The target is limonene-1,2-epoxide hydrolase from Alphaproteobacteria. The site is a stretch of its β-sheet with the adjoining loops, and the binder is a 94-residue minibinder that lays its third and fourth helices across it.

Target sequence: MARRFEQFKAVIDAWERKDGAFVLDAMTDDVVWHYAAAIAPPARGKAEAAALIERFAADMHAVEWTIVAHAETADRLFVEGTDAYDTSEGQRVAYPYAGVIDFRGEQICGWRDYVDARTIERLRAGKPRPDHIEDLIAREAA

Starting binder: GSDDDDNDPSPEARARRRELDRQLKRLARQGRRLLAGALKRGTPEDQAFAAVLRNILLLIQNARRERKIRQMEAVVADASETLSEIEALAAELS

Modelled complex:
Amino acid sequence: MARRFEQFKAVIDAWERKDGAFVLDAMTDDVVWHYAAAIAPPARGKAEAAALIERFAADMHAVEWTIVAHAETADRLFVEGTDAYDTSEGQRVAYPYAGVIDFRGEQICGWRDYVDARTIERLRAGKPRPDHIEDLIAREAA
Amino acid sequence: GSDDDDNDPSPEARARRRELDRQLKRLARQGRRLLAGALKRGTPEDQAFAAVLRNILLLIQNARRERKIRQMEAVVADASETLSEIEALAAELS
């Protein structure tokens, strides 16, 4: 049984249906969300997380977040997956994802997204998808 | 770039970068060892570890190349915590 995986899956399902309130309610008041871990400053606390959710929802449409592999402790989840969405300019982007999610009780208290920001920037600018990620983004959900 | 870290030539900033570089070297060695182990075992859990480890190793490589103090500090903090957790969980699962 993968308790933390199922909790996180519920959150990404809510994200895909643009239920930002569910996503936010799944977080602790003191959540730290590194939406680009070690690249950009994190969102700290619910007010900043809510602003981030709103910002991403405005630019990401037809979101498809796929979890391919996972491992967990009692309070931490490690994830491999794929992020895909349409930009507001109509560009479909897809790229590999890795994440580490921390829990306290039934809520997320930490969320670290690992992504290749340069690849994402190029994809958003309409550049061709690199060949070396094609097999990664074609994988089926766990 | 960062206005302070990129352009600070002081002896203190150079010493801080060297110390951070030493820490990043140690973390890269640990990360490569953990990645090699995950790839050898090849379980579904190891697949998740490997994905996280590859990203952390890339962040380390970039921080060491760019030598921006705030970036180096962020990567040291993130990698220190995450590699320790992966190492402990991988040991439990093996």

The middle of the site is largely hydrophobic, built from target A69, A71, F78, A98, V100 and Y114, with the target's charged R76, E80, D102 and R112 around it and its loop residues A38 and I39 to one side. All the structures and binding effects here come from computation rather than measurement. Each design is made from, and compared with, the best one so far, which I call the baseline. Mutations are always in the binder.

## Design 1: positions 52, 75 and 89

V52 rests on target V100, V75 grazes target A38, and L89 lies against target A71, E72, T73 and F78. V52->F/V75->F/L89->S is a probable impairment, and a large one. The variant has no reliable bound model. Crowding by the ring at 52 or a polar serine beside target F78 could be responsible, but the three mutations can't be separated.

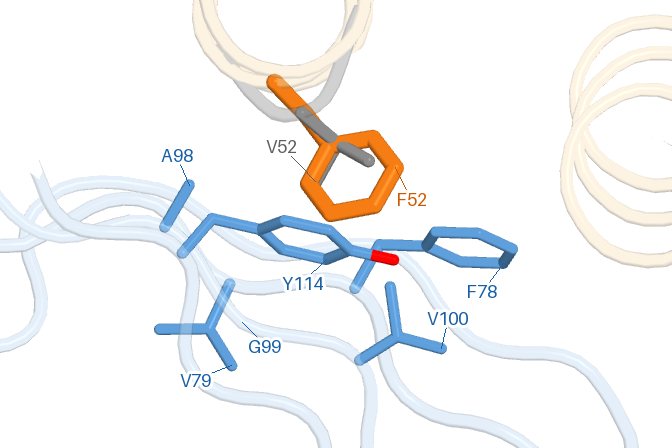
V52->F laid onto the baseline pose, with the old side chain in gray, the new one in orange, and target residues including F78, V100 and Y114 in blue. Here and below, any dashes link polar atoms that lie close in one sampled model; the text goes by what most predictions agree on, which may be fewer bonds.

## Design 2: positions 52 and 82

V52->R/T82->Q replaces the same valine on target V100, along with a threonine that hydrogen-bonds to target R112. We'd expect binding to be much weaker than the baseline's. No convincing complex emerges. My suspicion falls on burying an arginine in a hydrophobic patch, although the longer glutamine may also spoil the hydrogen bond.

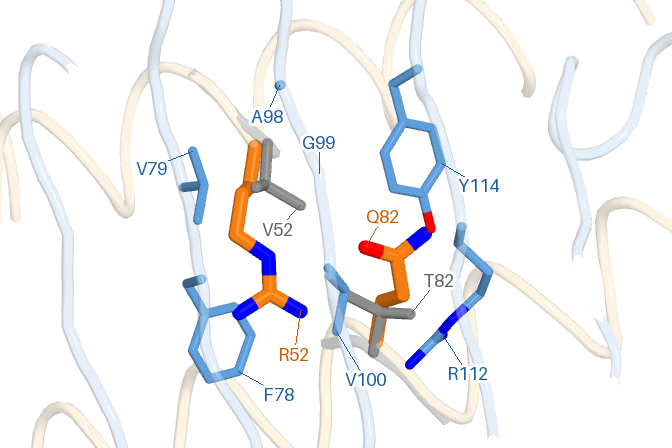
V52->R/T82->Q laid onto the baseline pose, near target V100, R112 and Y114.

## Design 3: position 48

A48, on helix 3, nestles against target A69, H70, F78 and V79. When A48->Y is applied, contact with the target should weaken sharply. The binder can no longer be placed with confidence, and this time a single mutation is responsible. The helix probably runs too close to the sheet here to admit a ring.

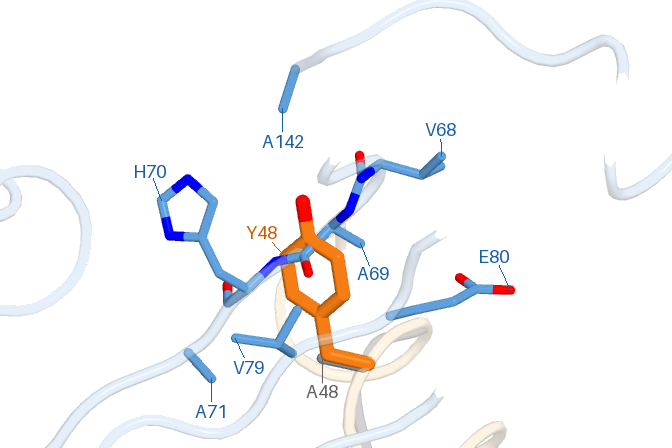
A48->Y superimposed on the baseline pose, beside target A69, H70 and V79.

## Design 4: position 55

N55->L changes an asparagine that touches target Y114. The variant's predicted affinity is higher than the baseline's. The leucine keeps Y114 and reaches target A98, V115 and D116, while binder V52 picks up target A98. In this background, a nonpolar side chain of similar size seems to cover the patch better. The mutation is carried forward.

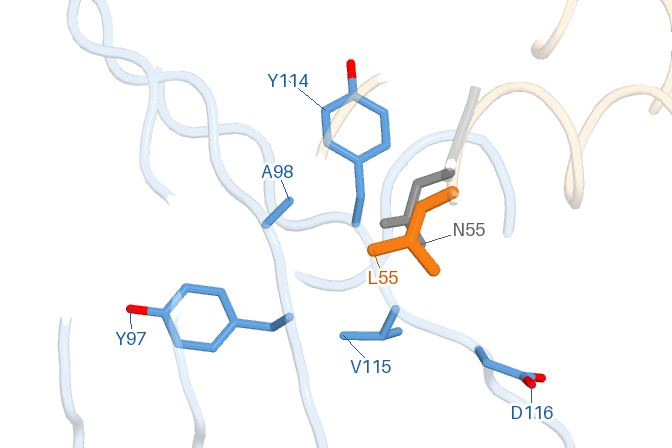
N55->L among target A98, Y114, V115 and D116.

## Design 5: positions 45, 59 and 86

E45 leans on target A71, L59 on target I39 and Y114, and I86 on target F78. E45->D/L59->K/I86->M probably impairs binding severely. There is no trustworthy pose to inspect. Lysine brings a charge to a hydrophobic contact, which makes it a plausible culprit, but either of the other mutations could contribute.

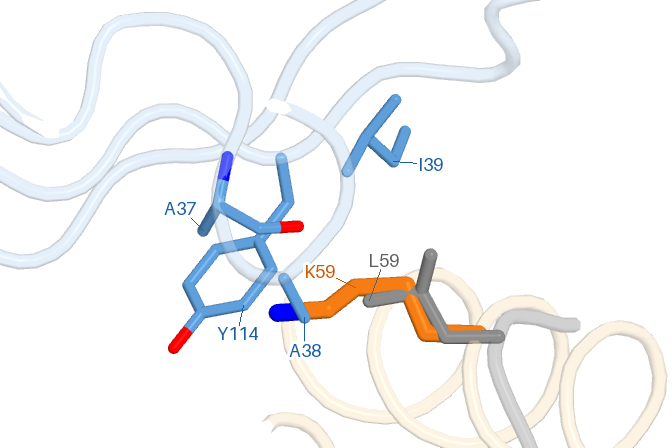
L59->K laid onto the baseline pose, near target A38, I39 and Y114.

## Design 6: position 59

L59->M alters only the leucine on target I39 and Y114. For this variant, we'd expect far weaker binding than the baseline's. The methionine still touches Y114 but trades target I39 for A38. Leucine's branched shape may suit this loop better, though so modest a shift hardly explains the size of the drop.

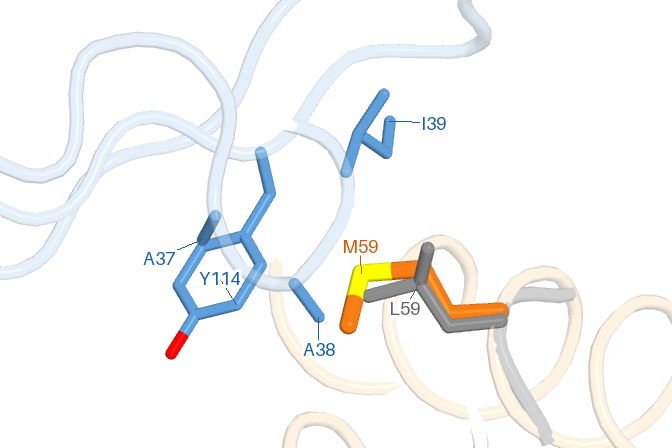
L59->M beside target A38, I39 and Y114.

## Design 7: positions 52 and 81

V52 now touches target A98, V100 and Y114, and E81, on helix 4, forms a salt bridge with target R76. With V52->M/E81->R, binding should strengthen. The methionine keeps the valine's partners and adds target F78 and G99. The arginine pairs with target D102 and lies against target R112, despite their like charges.

Elsewhere, binder D78 gains target A38 and binder T82 gains target Y114, while binder A48 loses target F78 and V79. Fuller packing, the new salt bridge or both could account for the gain. Both mutations enter the baseline, joining L55.

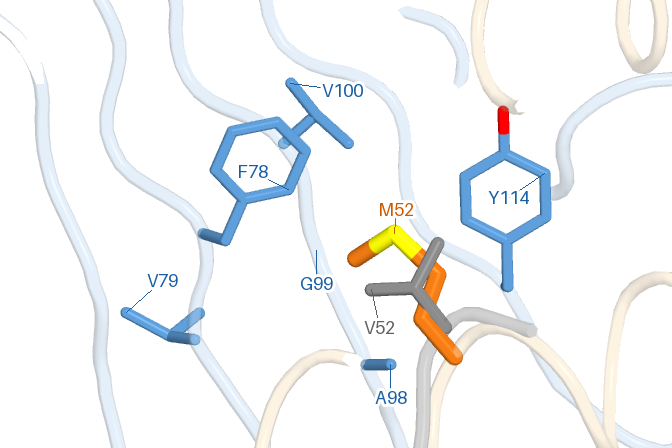
V52->M against target F78, A98, G99, V100 and Y114.

## Design 8: position 48

In this baseline A48 touches only target A69 and H70, and A48->I puts a branched aliphatic side chain there. The computed affinity is much lower, and no dependable pose is found. Taken with the tyrosine result, this suggests that the gap between helix and sheet is too narrow for bulk, whether aromatic or aliphatic.

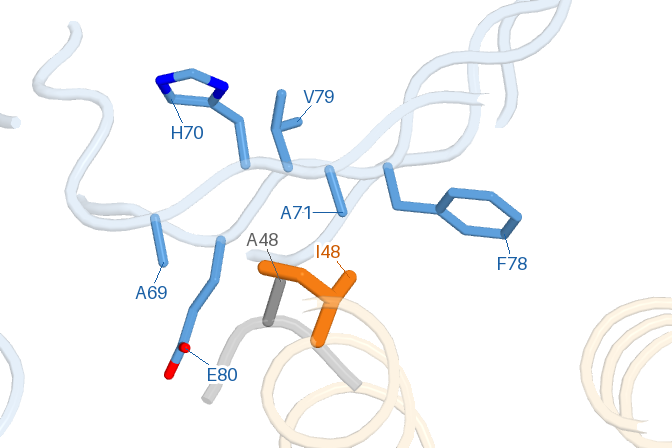
A48->I next to target A69, H70, F78 and V79.

## Design 9: positions 47, 52 and 81

Q47 touches target A69 and hydrogen-bonds to target E80, M52 covers the patch around target V100, and R81 pairs with target D102. Q47->D/M52->G/R81->M is a probable heavy loss for binding. The complex is too uncertain to read, and each mutation is suspect. Aspartate may repel target E80, glycine gives up packing and tends to destabilize a helix, and methionine cannot form a salt bridge.

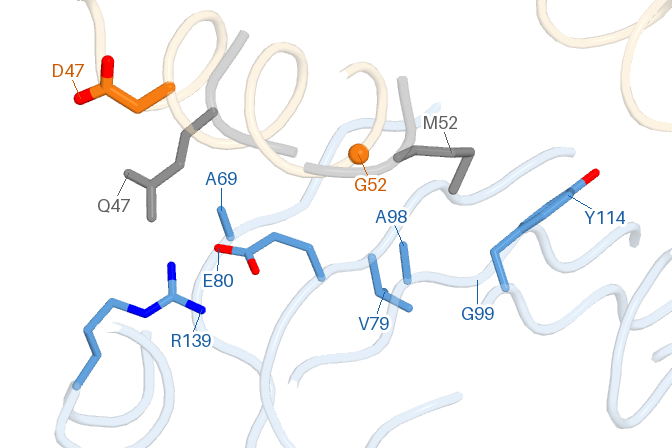
Q47->D/M52->G overlaid on the baseline pose, with target A69, E80, A98 and Y114.

## Design 10: position 55

L55 lies against target Y97, A98, Y114 and V115, and L55->N returns it to the starting asparagine. We'd expect this variant to bind much more weakly than the baseline. It has no well-defined placement on the target. The leucine's nonpolar contacts apparently matter in this particular setting, alongside binder M52, R81 and L89.

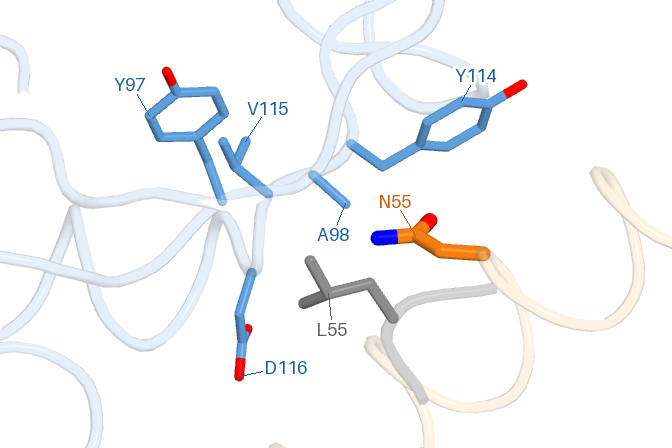
L55->N near target Y97, A98, Y114 and V115.

## Design 11: positions 52, 55 and 56

M52, L55 and I56 all converge on target Y114 from helix 3, and the first two also share target A98. When M52->Y/L55->A/I56->V is applied, contact with the target should weaken greatly. No credible pose results. A rigid tyrosine may not fit where methionine can bend, and the two smaller residues would offer less surface to target Y114.

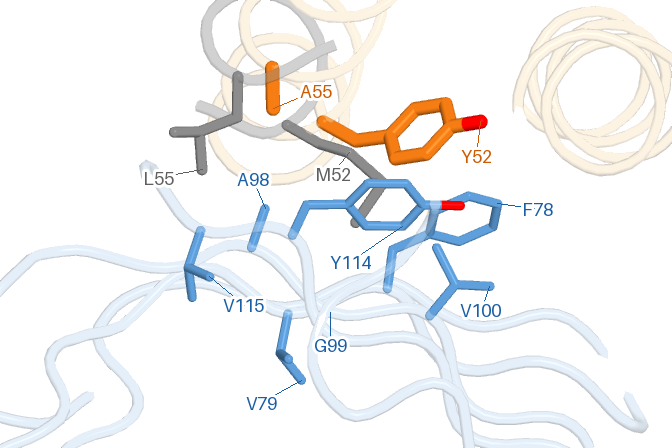
M52->Y/L55->A with target F78, A98, V100 and Y114.

## Design 12: positions 47, 56 and 89

Q47->M/I56->V/L89->I changes the glutamine bonded to target E80, the isoleucine on target Y114, and the leucine on target A71, E72, T73 and F78. Predicted affinity falls far below the baseline's, and the binding mode is unresolved. Methionine cannot replace the glutamine's hydrogen bond, and a β-branched residue may sit awkwardly at 89, but neither effect is isolated.

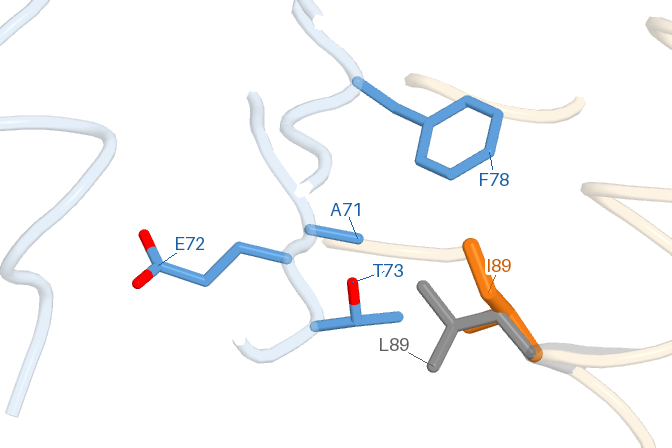
L89->I laid onto the baseline pose, facing target A71, E72, T73 and F78.

## Design 13: positions 58, 85 and 89

L58 touches target D116, E85 forms salt bridges with target R76 and R112, and L89 still lies by target T73 and F78. L58->A/E85->D/L89->I is likely a major impairment. Without a reliable pose, I can only infer that aspartate may be too short to bridge the arginines. Isoleucine at 89 is shared with the previous design, so it also remains a candidate.

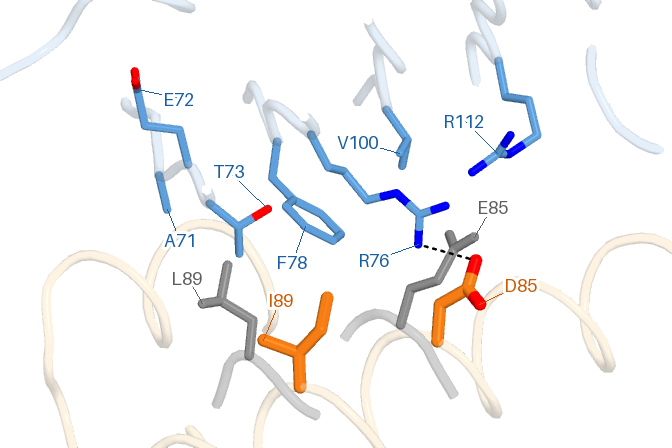
E85->D/L89->I beside target T73, R76, F78 and R112.

## Design 14: positions 52, 55 and 89

M52->V/L55->N/L89->A restores the starting residues at two positions that cover target A98 and Y114, and trims the leucine on target A71, E72, T73 and F78. For this variant, we'd expect stronger binding than the baseline's.

All three positions now touch less: V52 meets target V100 and Y114, N55 only Y114, and A89 only target F78. Binder A48 regains target F78 and V79, and binder E92 reaches target T73, although binder T82 loses its packing against target Y114.

Since L55->N alone was predicted to be very damaging, its effect evidently depends on the other positions. Perhaps smaller residues at 52 and 89 let the helices settle differently on the sheet, but the contacts don't fully explain the gain. All three mutations are carried forward.

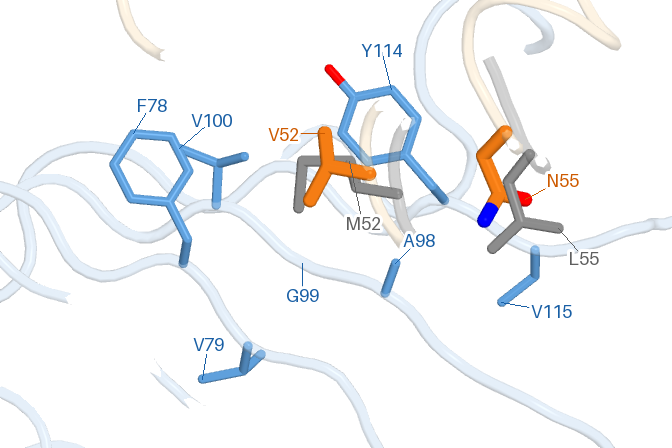
M52->V/L55->N among target A98, V100, Y114 and V115.

## Design 15: positions 47, 59 and 81

Q47 contacts target A69 and E80, L59 target I39 and Y114, and R81 target D102 and R112. With Q47->R/L59->Q/R81->E, binding should remain about the same. R47 forms a salt bridge with target E80 but approaches the like-charged target R139. Q59 keeps only target I39, E81 just brushes target R112, and binder A48 loses target A69. Gains and losses may cancel, and the baseline stands.

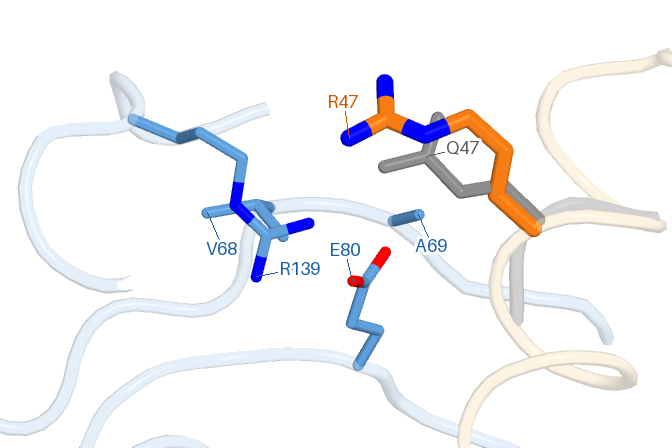
Q47->R near target A69, E80 and R139.

## Design 16: positions 55 and 81

N55->M/R81->E replaces the asparagine on target Y114 and the arginine paired with target D102. The modelled affinity is roughly that of the baseline, which is kept. Methionine spreads over target P96, Y97, Y114 and V115, while glutamate hardly reaches target R112. Extra packing may offset the lost salt bridge. Alternatively, neither matters much, since R81 also sat near the positive charges of target R76 and R112.

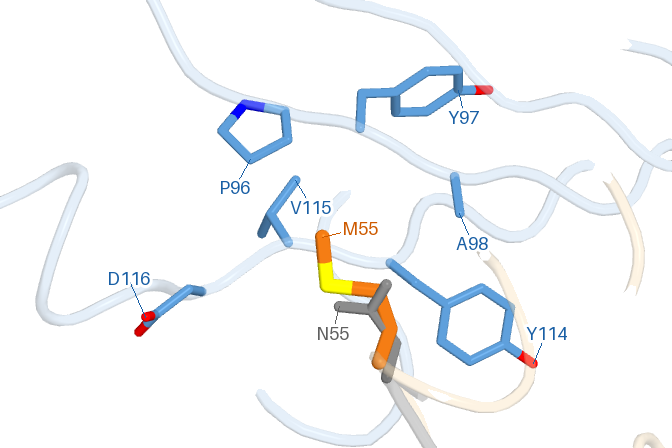
N55->M against target P96, Y97, Y114 and V115.

## Design 17: positions 52, 56 and 78

V52 touches target V100 and Y114, I56 touches Y114, and D78 hydrogen-bonds to that tyrosine while resting on target A38. V52->I/I56->V/D78->I is a probable wash. I52 adds target F78, A98 and G99, and V56 keeps Y114. I78 gives up the hydrogen bond and meets target H34, A37 and R112 instead. Broader packing may compensate for the lost polar contact. The baseline is unchanged.

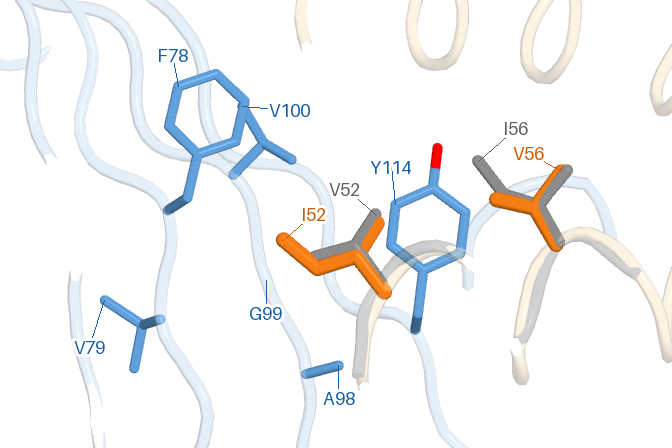
V52->I/I56->V with target F78, A98, V100 and Y114.

## The best design and what the target favors

The best overall is design 14: GSDDDDNDPSPEARARRRELDRQLKRLARQGRRLLAGALKRGTPEDQAFAAVLRNILLLIQNARRERKIRQMEAVVADASRTLSEIEAAAAELS

It has a confidently modelled interface and is predicted to bind far better than the start, from which it differs only by E81->R/L89->A. Neither mutation is tested alone, so the credit belongs to the pair.

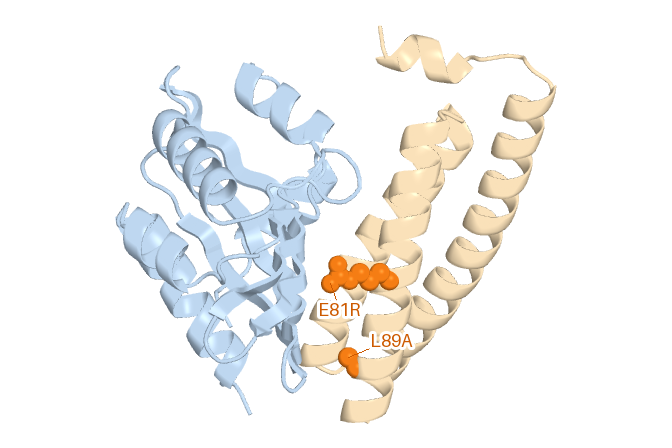
The whole final complex, with the target in pale blue, the binder in pale orange, and the side chains changed by E81->R/L89->A as orange spheres.

The predictions favor a binder whose helix 3 lies close to the target's sheet. That calls for alanine at binder position 48 and a moderate aliphatic residue at 52, where valine, methionine and isoleucine each work in some background. Binder F49 and I86 cover target F78, while positions 55, 56 and 59 gather around target Y114. Leucine is preferred to methionine at 59, although glutamine is tolerated in one combination. At 55, leucine is favored while 89 is leucine, but asparagine serves alongside V52, R81 and A89.

On helix 4, the favored arrangement has binder D78 and T82 hydrogen-bonding to target Y114, E85 bridging target R76 and R112, R81 pairing with target D102, and a small alanine at 89. Positions 78 and 81 can change in combination with others at little predicted cost.

The clearest thing to avoid is bulk at 48. Aromatics, arginine or glycine at 52, lysine at 59, aspartate at 85, and serine or isoleucine at 89 also look unfavorable, though they appear only alongside other mutations. Across the series, the predictions favor side chains that fit together over those that individually touch more of the target.